# Shaping a minibinder for a Bradyrhizobium ParB-like protein

The target is a ParB-like nuclease domain-containing protein from Bradyrhizobium.

Target sequence: MVTVEQIKEKLPKWPDMVIEEWLLYFANDIGWPPAEPFGTDRWGGILGNRPLSWWAEVEWKQEKVDCDRTLLTDVTQQRIAAVSDPIYANTASDVEKGQYRRPFQHILEKGAFANPALAMRDGNTLHFVDGHHRLAALTDLREKAPGVLFEKPGRQRPSAEQMVWIGTHAKGELPS

Starting binder sequence: MIFFFKKKKMTRKEVIEFFDEKMEEAKKNKENYEYYKKQKKEILESIPEDFEDPVSVIFEVLE

Modelled complex:
């Protein structure tokens, strides 16, 4: 079983919460550490084709940031559409539906993400590396839901401002 | 968890027809009837009257 401490040996500057929320599941499901260079497993996609030595140079700060769709990188916008569009087309698997529906319901009730997502800042835009389902749900609720849905007891209209772990790479670079 | 929210592409005409059917089904439940009526009104307000193409909508189906 891979532990937070084992992951921190490679990423010593990372907050425990970022490791727990993003990498811990994958480390236990795939194996730790990722190969350098990446092999054929899912680590390459998860880590945006950047090695752990690159990620070790990323510093995280939890911030309240504007997550409006127009302030997302093109890649992030494409990725949240890839979550949303199969729901519209009714082609999403039950797993994919659940991954979207749980954050949808949570945001509808609490007005916010259950846990901060992860993004790297690129000028005036955000490049998300984790939390695409909750981001897609937020965008859908903000752009496409009638206001009356939020009038029921226990519900509230979410703002674009959400808590996010903002990553900054030492050289100002981004992953894929 | 029971998820009754729908995401669909619908024309303005399809929105009218769908919600009129739901309102008729709910006619003996004042609260449900009014909820569908409000959803219909707000969705249609977001669609110009002469716009014939489908738009992306989210709505709640009760029970």
């Amino acid at each position: 079983m891979v532990t937070v401490e084992q992951i921190k040996e490679k990423l010593p500057k990372w907050p425990d919460m970022v490791i727990e929320e993003w990498l811990l599941y994958f480390a236990n499901d795939i194996g730790w550490p990722p190969a350098e260079p990446f092999g054929t497993d899912r680590w390459g996609g998860i880590l945006g084709n950047r090695p752990l030595s690159w990620w070790a140079e990323v510093e995280w700060k939890q911030e309240k940031v504007d997550c409006d769709r127009t302030l997302l990188t093109d890649v992030t916008q494409q990725r949240i559409a890839a979550v949303s569009d199969p729901i519209y087309a009714n082609t999403a698997s039950d797993v994919e539906k659940g991954q979207y529906r749980r954050p949808f319901q949570h945001i509808l009730e609490k007005g916010a993400f259950a846990n901060p997502a992860l993004a790297m800042r690129d000028g005036n835009t955000l490049h998300f590396v984790d939390g695409h389902h909750r981001l897609a749900a937020l965008t859908d609720l903000r752009e496409k839901a009638p206001g009356v849905l939020f009038e029921k007891p226990g519900r509230q209209r979410p703002s674009a401002e959400q808590m996010v772990w903002i990553g900054t790479h030492a050289k100002g670079e981004l992953p894929s | 968890m029971i998820f009754f929210f729908k995401k669909k592409k619908m024309t303005r005409k399809e929105v009218i027809e769908f919600f009129d059917e739901k309102m008729e089904e709910a006619k003996k439940n004042k609260e449900n009837y009014e909820y569908y009526k409000k959803q219909k009104k707000e969705i249609l307000e977001s669609i110009p009257e002469d716009f014939e193409d489908p738009v992306s909508v989210i709505f709640e189906v009760l029970e």

Every structure and outcome here comes from prediction, not from measurement.

## The strands and second helix

How does mutating the binder's Phe3 to Asp, Lys7 to Tyr, Glu42 to Met and Ile58 to Glu look for binding? Poor: predicted binding deteriorates sharply, and the starting design remains the incumbent, or best so far. Ile58, on the second strand, lies against target Phe104, Asp140 and Lys144, so glutamate may bury a charge beside another acid. The variant has no reliable pose to confirm this.

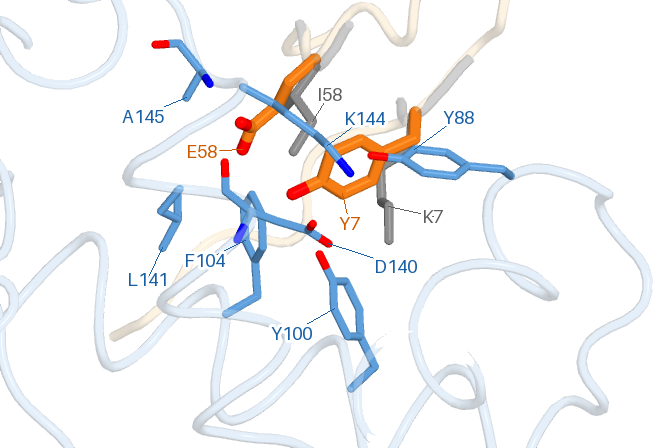
Lys7 to Tyr and Ile58 to Glu, overlaid on the incumbent's pose, with old side chains gray, new ones orange and target residues, including Tyr100 and Asp140, blue. Here and below, any dashes link polar atoms that lie close in one sampled model; the text goes by what most predictions agree on, which may be fewer bonds.

Do Tyr35 to Val and Ile58 to Gln improve binding? No, they make predicted binding much worse, leaving the binder's placement uncertain. Tyr35, on the second helix, reaches target Val148, Lys152 and Arg155. Valine probably falls short, while glutamine puts a polar group near target Phe104.

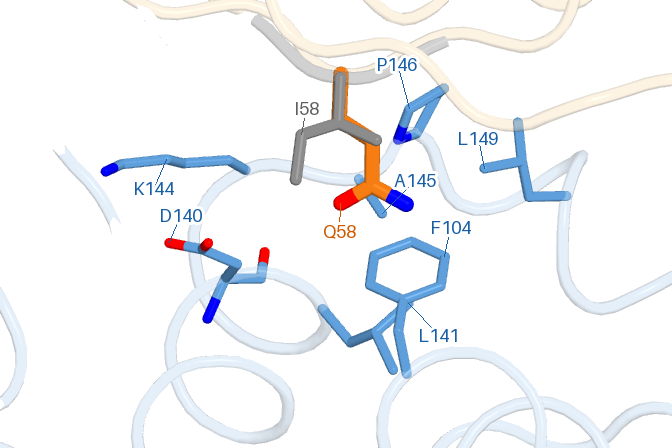
Ile58 to Gln, overlaid near target Phe104, Asp140 and Lys144.

Should Phe5 to Ile, Lys9 to Tyr and Lys22 to Leu be avoided? No, they boost predicted binding and are carried forward. On the first strand, Ile5 keeps target Phe104 but gives up Leu108, Leu149 and Arg155. Where Lys9 has no steady partner, Tyr9 hydrogen-bonds to target Asp85 and rests against Pro86 and Ile87, a plausible source of the gain. Position 22, on the first helix, stays out of the interface.

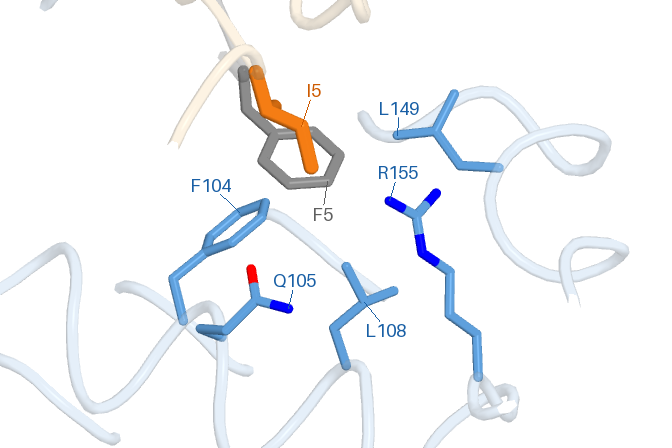
Phe5 to Ile, with target Phe104, Leu108 and Leu149.

What is the call on Lys8 to Leu with Gln39 to Asn: keep, cut or indifferent? Cut; modelled binding worsens greatly, and no trustworthy complex emerges. Lys8 only grazes target Pro86, whereas Gln39, on the second helix, lies against target Val148 and Leu149. The shorter asparagine may miss that hydrophobic patch.

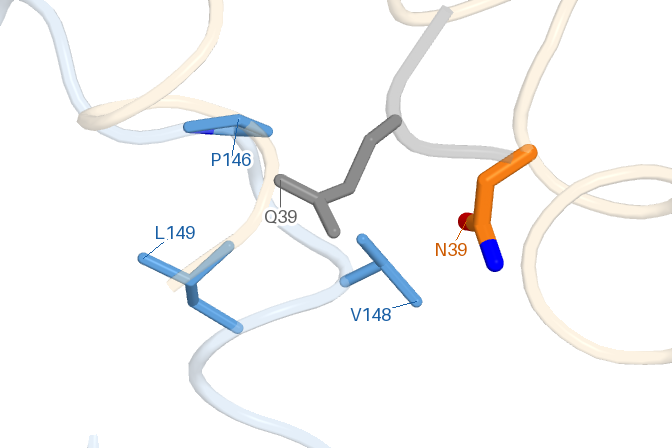
Gln39 to Asn, overlaid near target Pro146, Val148 and Leu149.

## Around target Lys152 and Arg155

Do Lys8 to Pro and Glu60 to Gln give the target a stronger partner than the incumbent? No, a far weaker one is predicted, with no dependable pose. Glu60, on the second strand, forms salt bridges with target Lys152 and Arg155, which neutral glutamine cannot do. Proline may also distort the first strand.

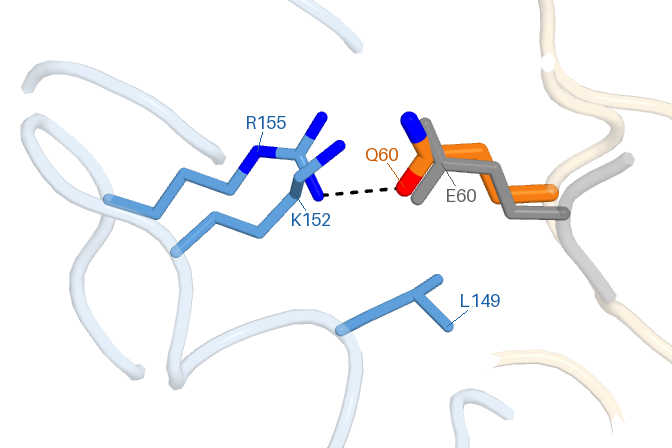
Glu60 to Gln, with target Leu149, Lys152 and Arg155.

Is Lys8 to Arg with Glu60 to His a gain-of-affinity change? No, computed affinity falls steeply and the binding geometry is unresolved. Arginine preserves the charge at a marginal position, so suspicion falls on histidine, which offers target Lys152 and Arg155 no negative charge.

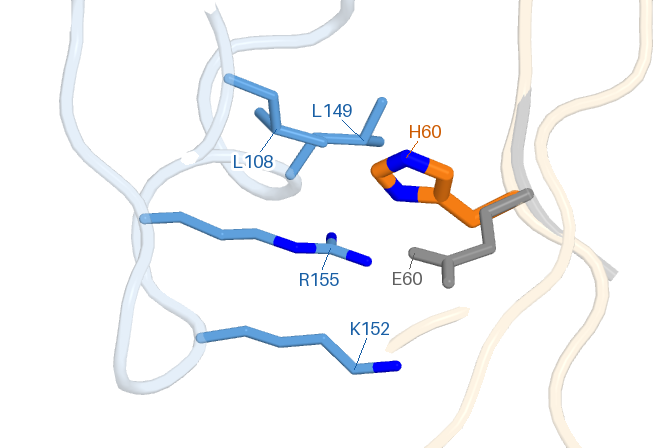
Glu60 to His, overlaid near target Lys152 and Arg155.

## The first strand and its neighbours

How do Lys7 to Met and Tyr35 to Lys look for binding? Promising: predicted binding improves, making this the incumbent. Lys7 hydrogen-bonds to target Ser84 and Tyr100 and pairs with Asp140; Met7 instead nestles among target Ile87, Tyr88, Tyr100 and Phe104. That largely aromatic pocket seems suited to a flexible hydrophobic chain. Lys35 keeps target Val148 but loses Leu149 and Lys152. The pose shifts, and binder Tyr9 gains a backbone-to-backbone hydrogen bond with target Tyr88.

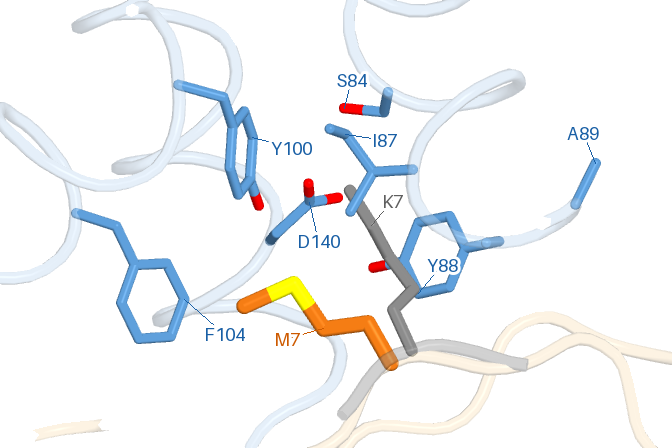
Lys7 to Met, with target Ile87, Tyr88, Tyr100 and Phe104.

Do Ile2 to Asn, Ile5 to Phe and Met7 to Leu improve binding? No, predicted binding is much worse, with no credible pose. All three incumbent residues touch target Phe104. Asparagine gives up hydrophobic surface, phenylalanine adds bulk and leucine adds a branch, so any could disturb the fit around that ring.

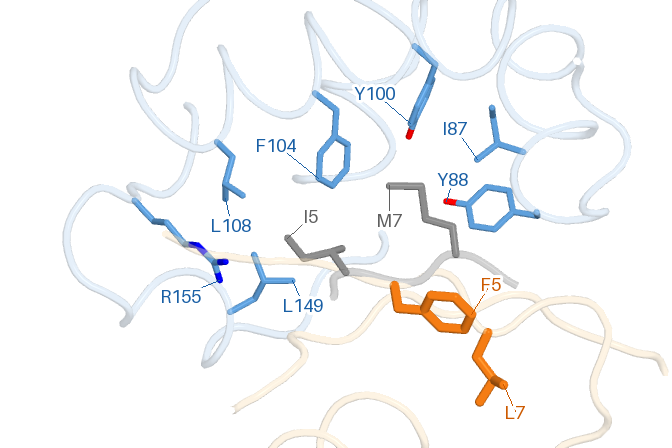
Ile5 to Phe and Met7 to Leu, overlaid near target Tyr88, Tyr100 and Phe104.

Should Ile2 to Phe, Tyr9 to Trp, Glu42 to Gln and Glu60 to Asp be avoided? Yes, together they lower expected binding sharply. Position 2 loses target Arg101, Phe104 and Gln105. Trp9 lacks tyrosine's hydrogen bond to target Asp85, and the shorter Asp60 pairs with target Arg155 but not Lys152. Gln42 still bonds to the target's backbone, making it a less likely culprit.

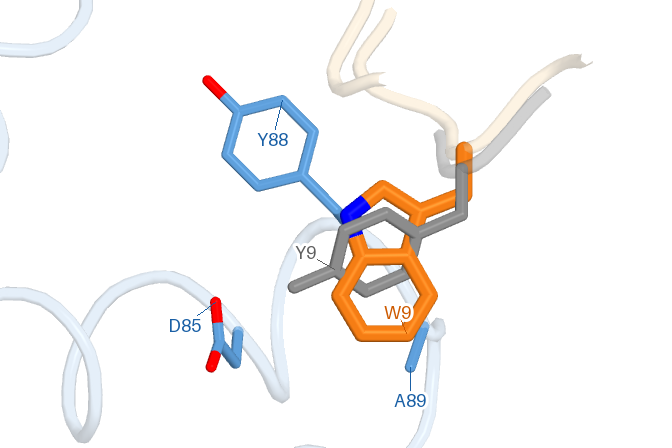
Tyr9 to Trp, with target Asp85, Tyr88 and Ala89.

Keep, cut or indifferent: Ile5 to Phe, Met7 to Ile, Lys41 to Glu and Phe51 to Asp? Cut; predicted binding worsens greatly. Phe5 reaches more of the target, adding Leu108 and Arg155, but Ile7 retains only target Tyr88. The shorter, branched chain apparently leaves methionine's pocket underfilled. Binder positions 41 and 51 make no lasting contact before or after.

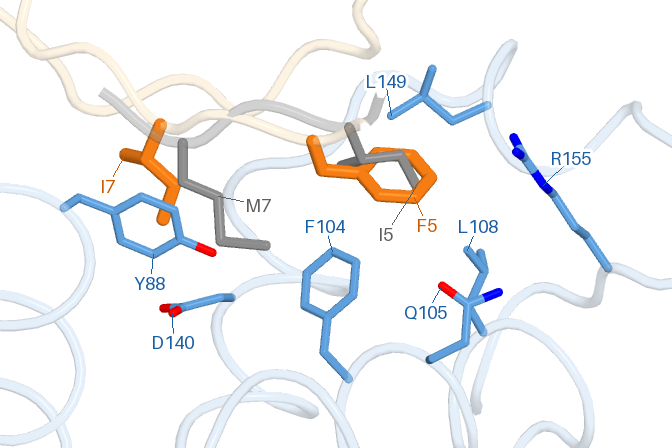
Ile5 to Phe and Met7 to Ile, with target Tyr88, Phe104 and Leu108.

Do Met1 to Leu, Ile2 to Tyr, Lys38 to Met and Ile58 to Met make a stronger partner? No, a roughly equivalent one is predicted, so the incumbent stays. Binder positions 1, 2 and 38 disengage. Met58 trades target Tyr88 for Phe104 and Leu141 while keeping Asp140, Lys144 and Ala145, suggesting that this site accepts another medium-sized hydrophobic chain.

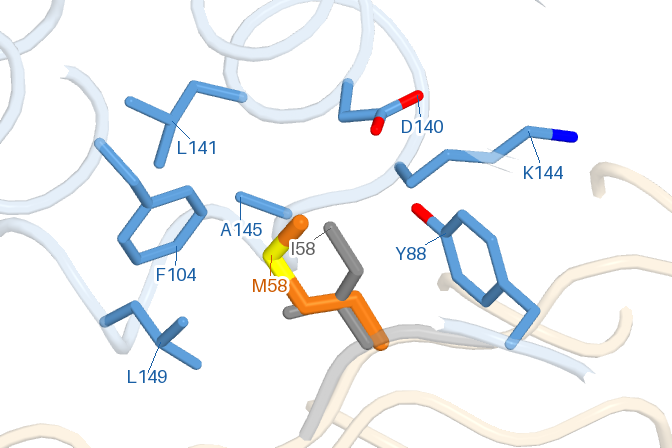
Ile58 to Met, with target Phe104, Leu141 and Lys144.

## The target's surface from Pro146 to Arg155

Is Lys8 to Arg with Glu60 to Thr a gain in affinity? No, predicted affinity drops heavily. Arg8 loses only a glancing contact with target Tyr88, but the short, neutral Thr60 forfeits the salt bridges to target Lys152 and Arg155, probably the greater cost. The binder also shifts, and its Ser56 no longer hydrogen-bonds to target Lys144.

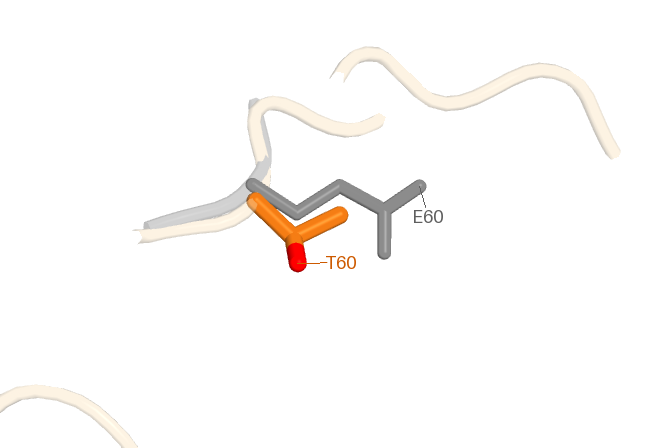
Glu60 to Thr, with the old binder laid onto the new pose and no target residue near enough to draw.

How do Phe4 to Tyr, Lys35 to Tyr, Lys41 to Glu and Phe51 to Asp look? Promising: modelled binding improves, and all four enter the incumbent. Only position 35 touches the target, where the restored tyrosine adds Lys152 to Val148; a neutral ring plausibly suits that positive neighbour better than lysine does. Binder Gln39 also regains target Leu149, and binder Glu42 bonds to target Val148's backbone. The other mutations may contribute indirectly.

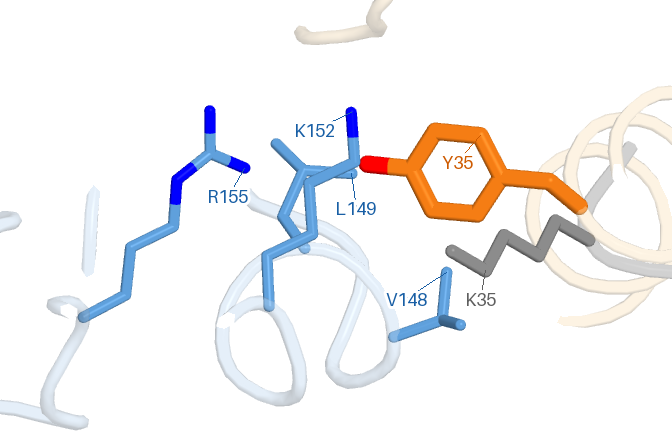
Lys35 to Tyr, with target Val148, Leu149 and Lys152.

Do Glu42 to Ser and Glu60 to Lys improve binding? No, predicted binding is far worse, and the binder cannot be placed reliably. Glu42 hydrogen-bonds to the backbone of target Gly147 and Val148, which serine may be too short to reach. Lys60 would face target Lys152 and Arg155 with a like charge.

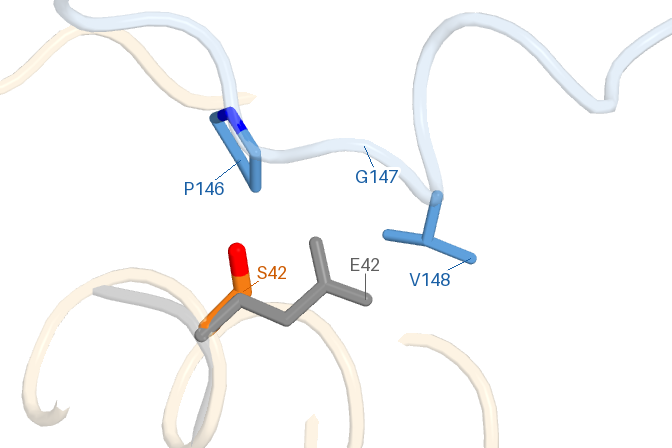
Glu42 to Ser, overlaid near target Pro146, Gly147 and Val148.

Should Gln39 to Asp, Glu42 to Asp and Glu60 to Leu be avoided? Yes, expected binding plunges, with no convincing pose. Leucine cannot form Glu60's salt bridges, and Asp39 would bring charge to target Pro146, Val148 and Leu149. Shortening binder position 42 may add to the cost.

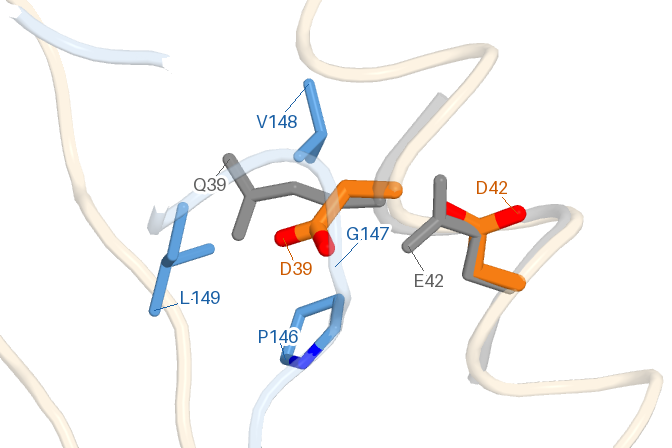
Glu42 to Asp and Gln39 to Asp, overlaid near target Pro146 through Leu149.

What is the call on Met7 to Phe, Lys8 to Gln, Lys38 to Glu and Glu42 to Asn? Indifferent; predicted binding is about flat, and none is adopted. Phe7 keeps methionine's contacts and adds target Arg101, while Gln8 remains peripheral. Glu38 still touches target Val148 but sits near the like charge of Glu151. Asn42 preserves the backbone hydrogen bonds, suggesting they need no negative charge.

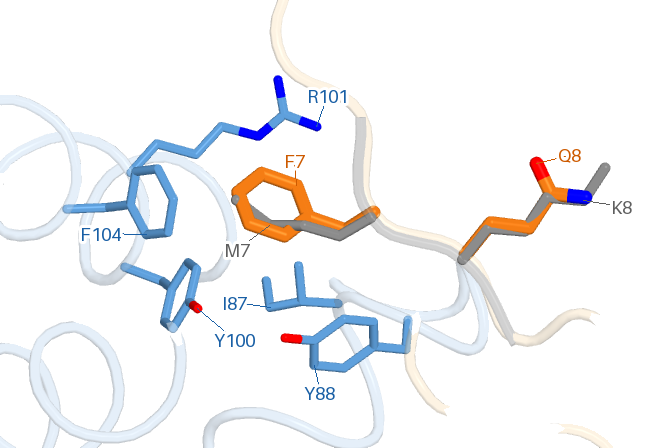
Met7 to Phe and Lys8 to Gln, with target Tyr88, Tyr100, Arg101 and Phe104.

## The second strand and the helix contacts

Do Phe3 to Tyr, Lys8 to Arg, Glu42 to Lys and Ile58 to Arg give the target a stronger partner? No, a much weaker one is predicted, with no settled pose. Phe3 and Lys8 hardly engage, but Ile58 sits among target Tyr88, Phe104, Asp140, Lys144 and Ala145, where a long, charged arginine probably fits badly. Lysine's side chain also cannot accept hydrogen bonds as Glu42's can.

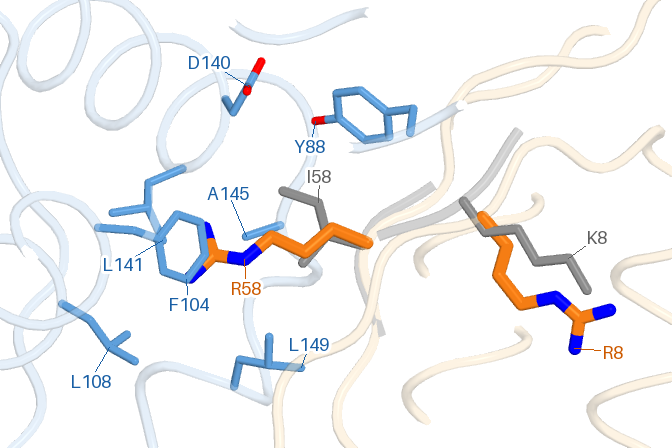
Ile58 to Arg and Lys8 to Arg, overlaid near target Tyr88, Phe104 and Asp140.

Do Lys8 to Phe, Tyr35 to Ala and Glu42 to Asp bring a gain in affinity? No, computed affinity is greatly reduced. Phe8 still only brushes target Tyr88, and Asp42 retains the backbone hydrogen bonds. Ala35, however, loses target Val148 and Lys152, and binder Gln39 lets go of target Leu149. The missing ring is the likeliest cause.

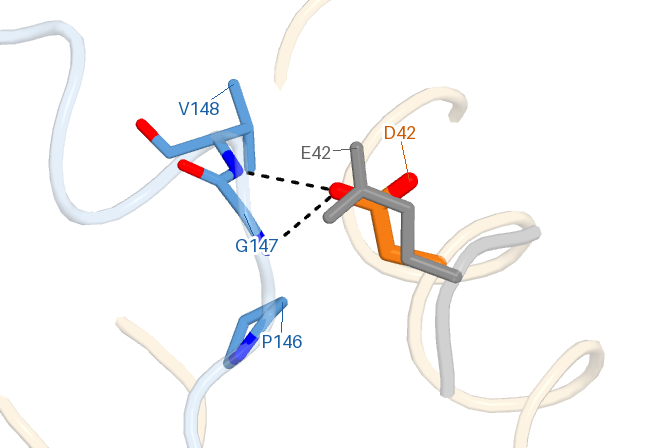
Glu42 to Asp, with target Pro146, Gly147 and Val148.

How do Tyr35 to Ser, Val57 to Thr and Ile58 to Trp look for binding? Poor: predicted binding deteriorates badly, leaving no reliable complex. Val57 only skims target Tyr88, so the other mutations seem more important. Serine lacks the ring that covers target Val148 and Lys152, and tryptophan may overfill Ile58's site.

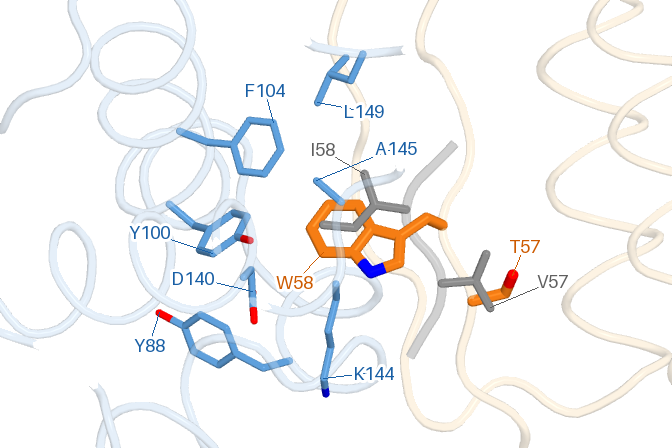
Ile58 to Trp and Val57 to Thr, overlaid near target Tyr88, Phe104 and Lys144.

## The whole interface

The best design comes from round 13 and is predicted to bind far better than the start. It carries Phe4 to Tyr, Phe5 to Ile, Lys7 to Met, Lys9 to Tyr, Lys22 to Leu, Lys41 to Glu and Phe51 to Asp.

Final binder sequence: MIFYIKMKYMTRKEVIEFFDELMEEAKKNKENYEYYKKQKEEILESIPEDDEDPVSVIFEVLE

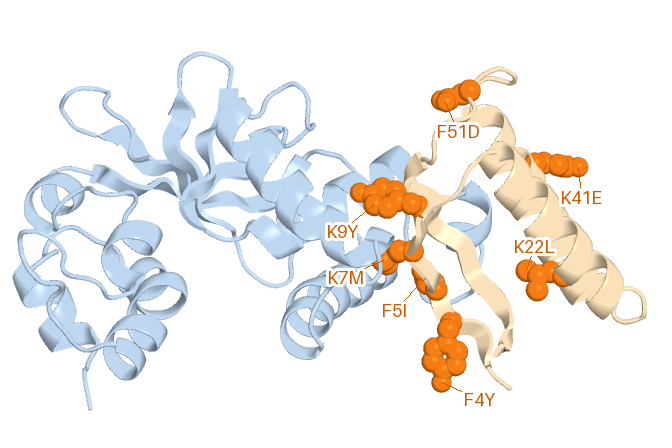
The final complex, with the target pale blue, the binder pale orange and side chains that differ from the start as orange spheres.

What does this target want from a binder? Every round combines mutations, so individual preferences are inferred. On the binder's first strand, the predictions favor isoleucine at 5 against target Phe104, methionine or possibly phenylalanine at 7 in the aromatic pocket, and tyrosine at 9 bonding to target Asp85 and Tyr88.

On the second helix, they favor tyrosine at 35 and glutamine at 39 around target Val148, with a hydrogen-bond acceptor such as glutamate or asparagine at 42. On the second strand, they favor isoleucine or methionine at 58, and glutamate at 60 to reach target Lys152 and Arg155.

The predictions argue against leucine or isoleucine at 7, small residues at 35, shorter polar ones at 39, and polar, charged or very bulky ones at 58. Above all, they favor keeping Glu60: every variant that replaces it, even with aspartate, is predicted to bind far worse.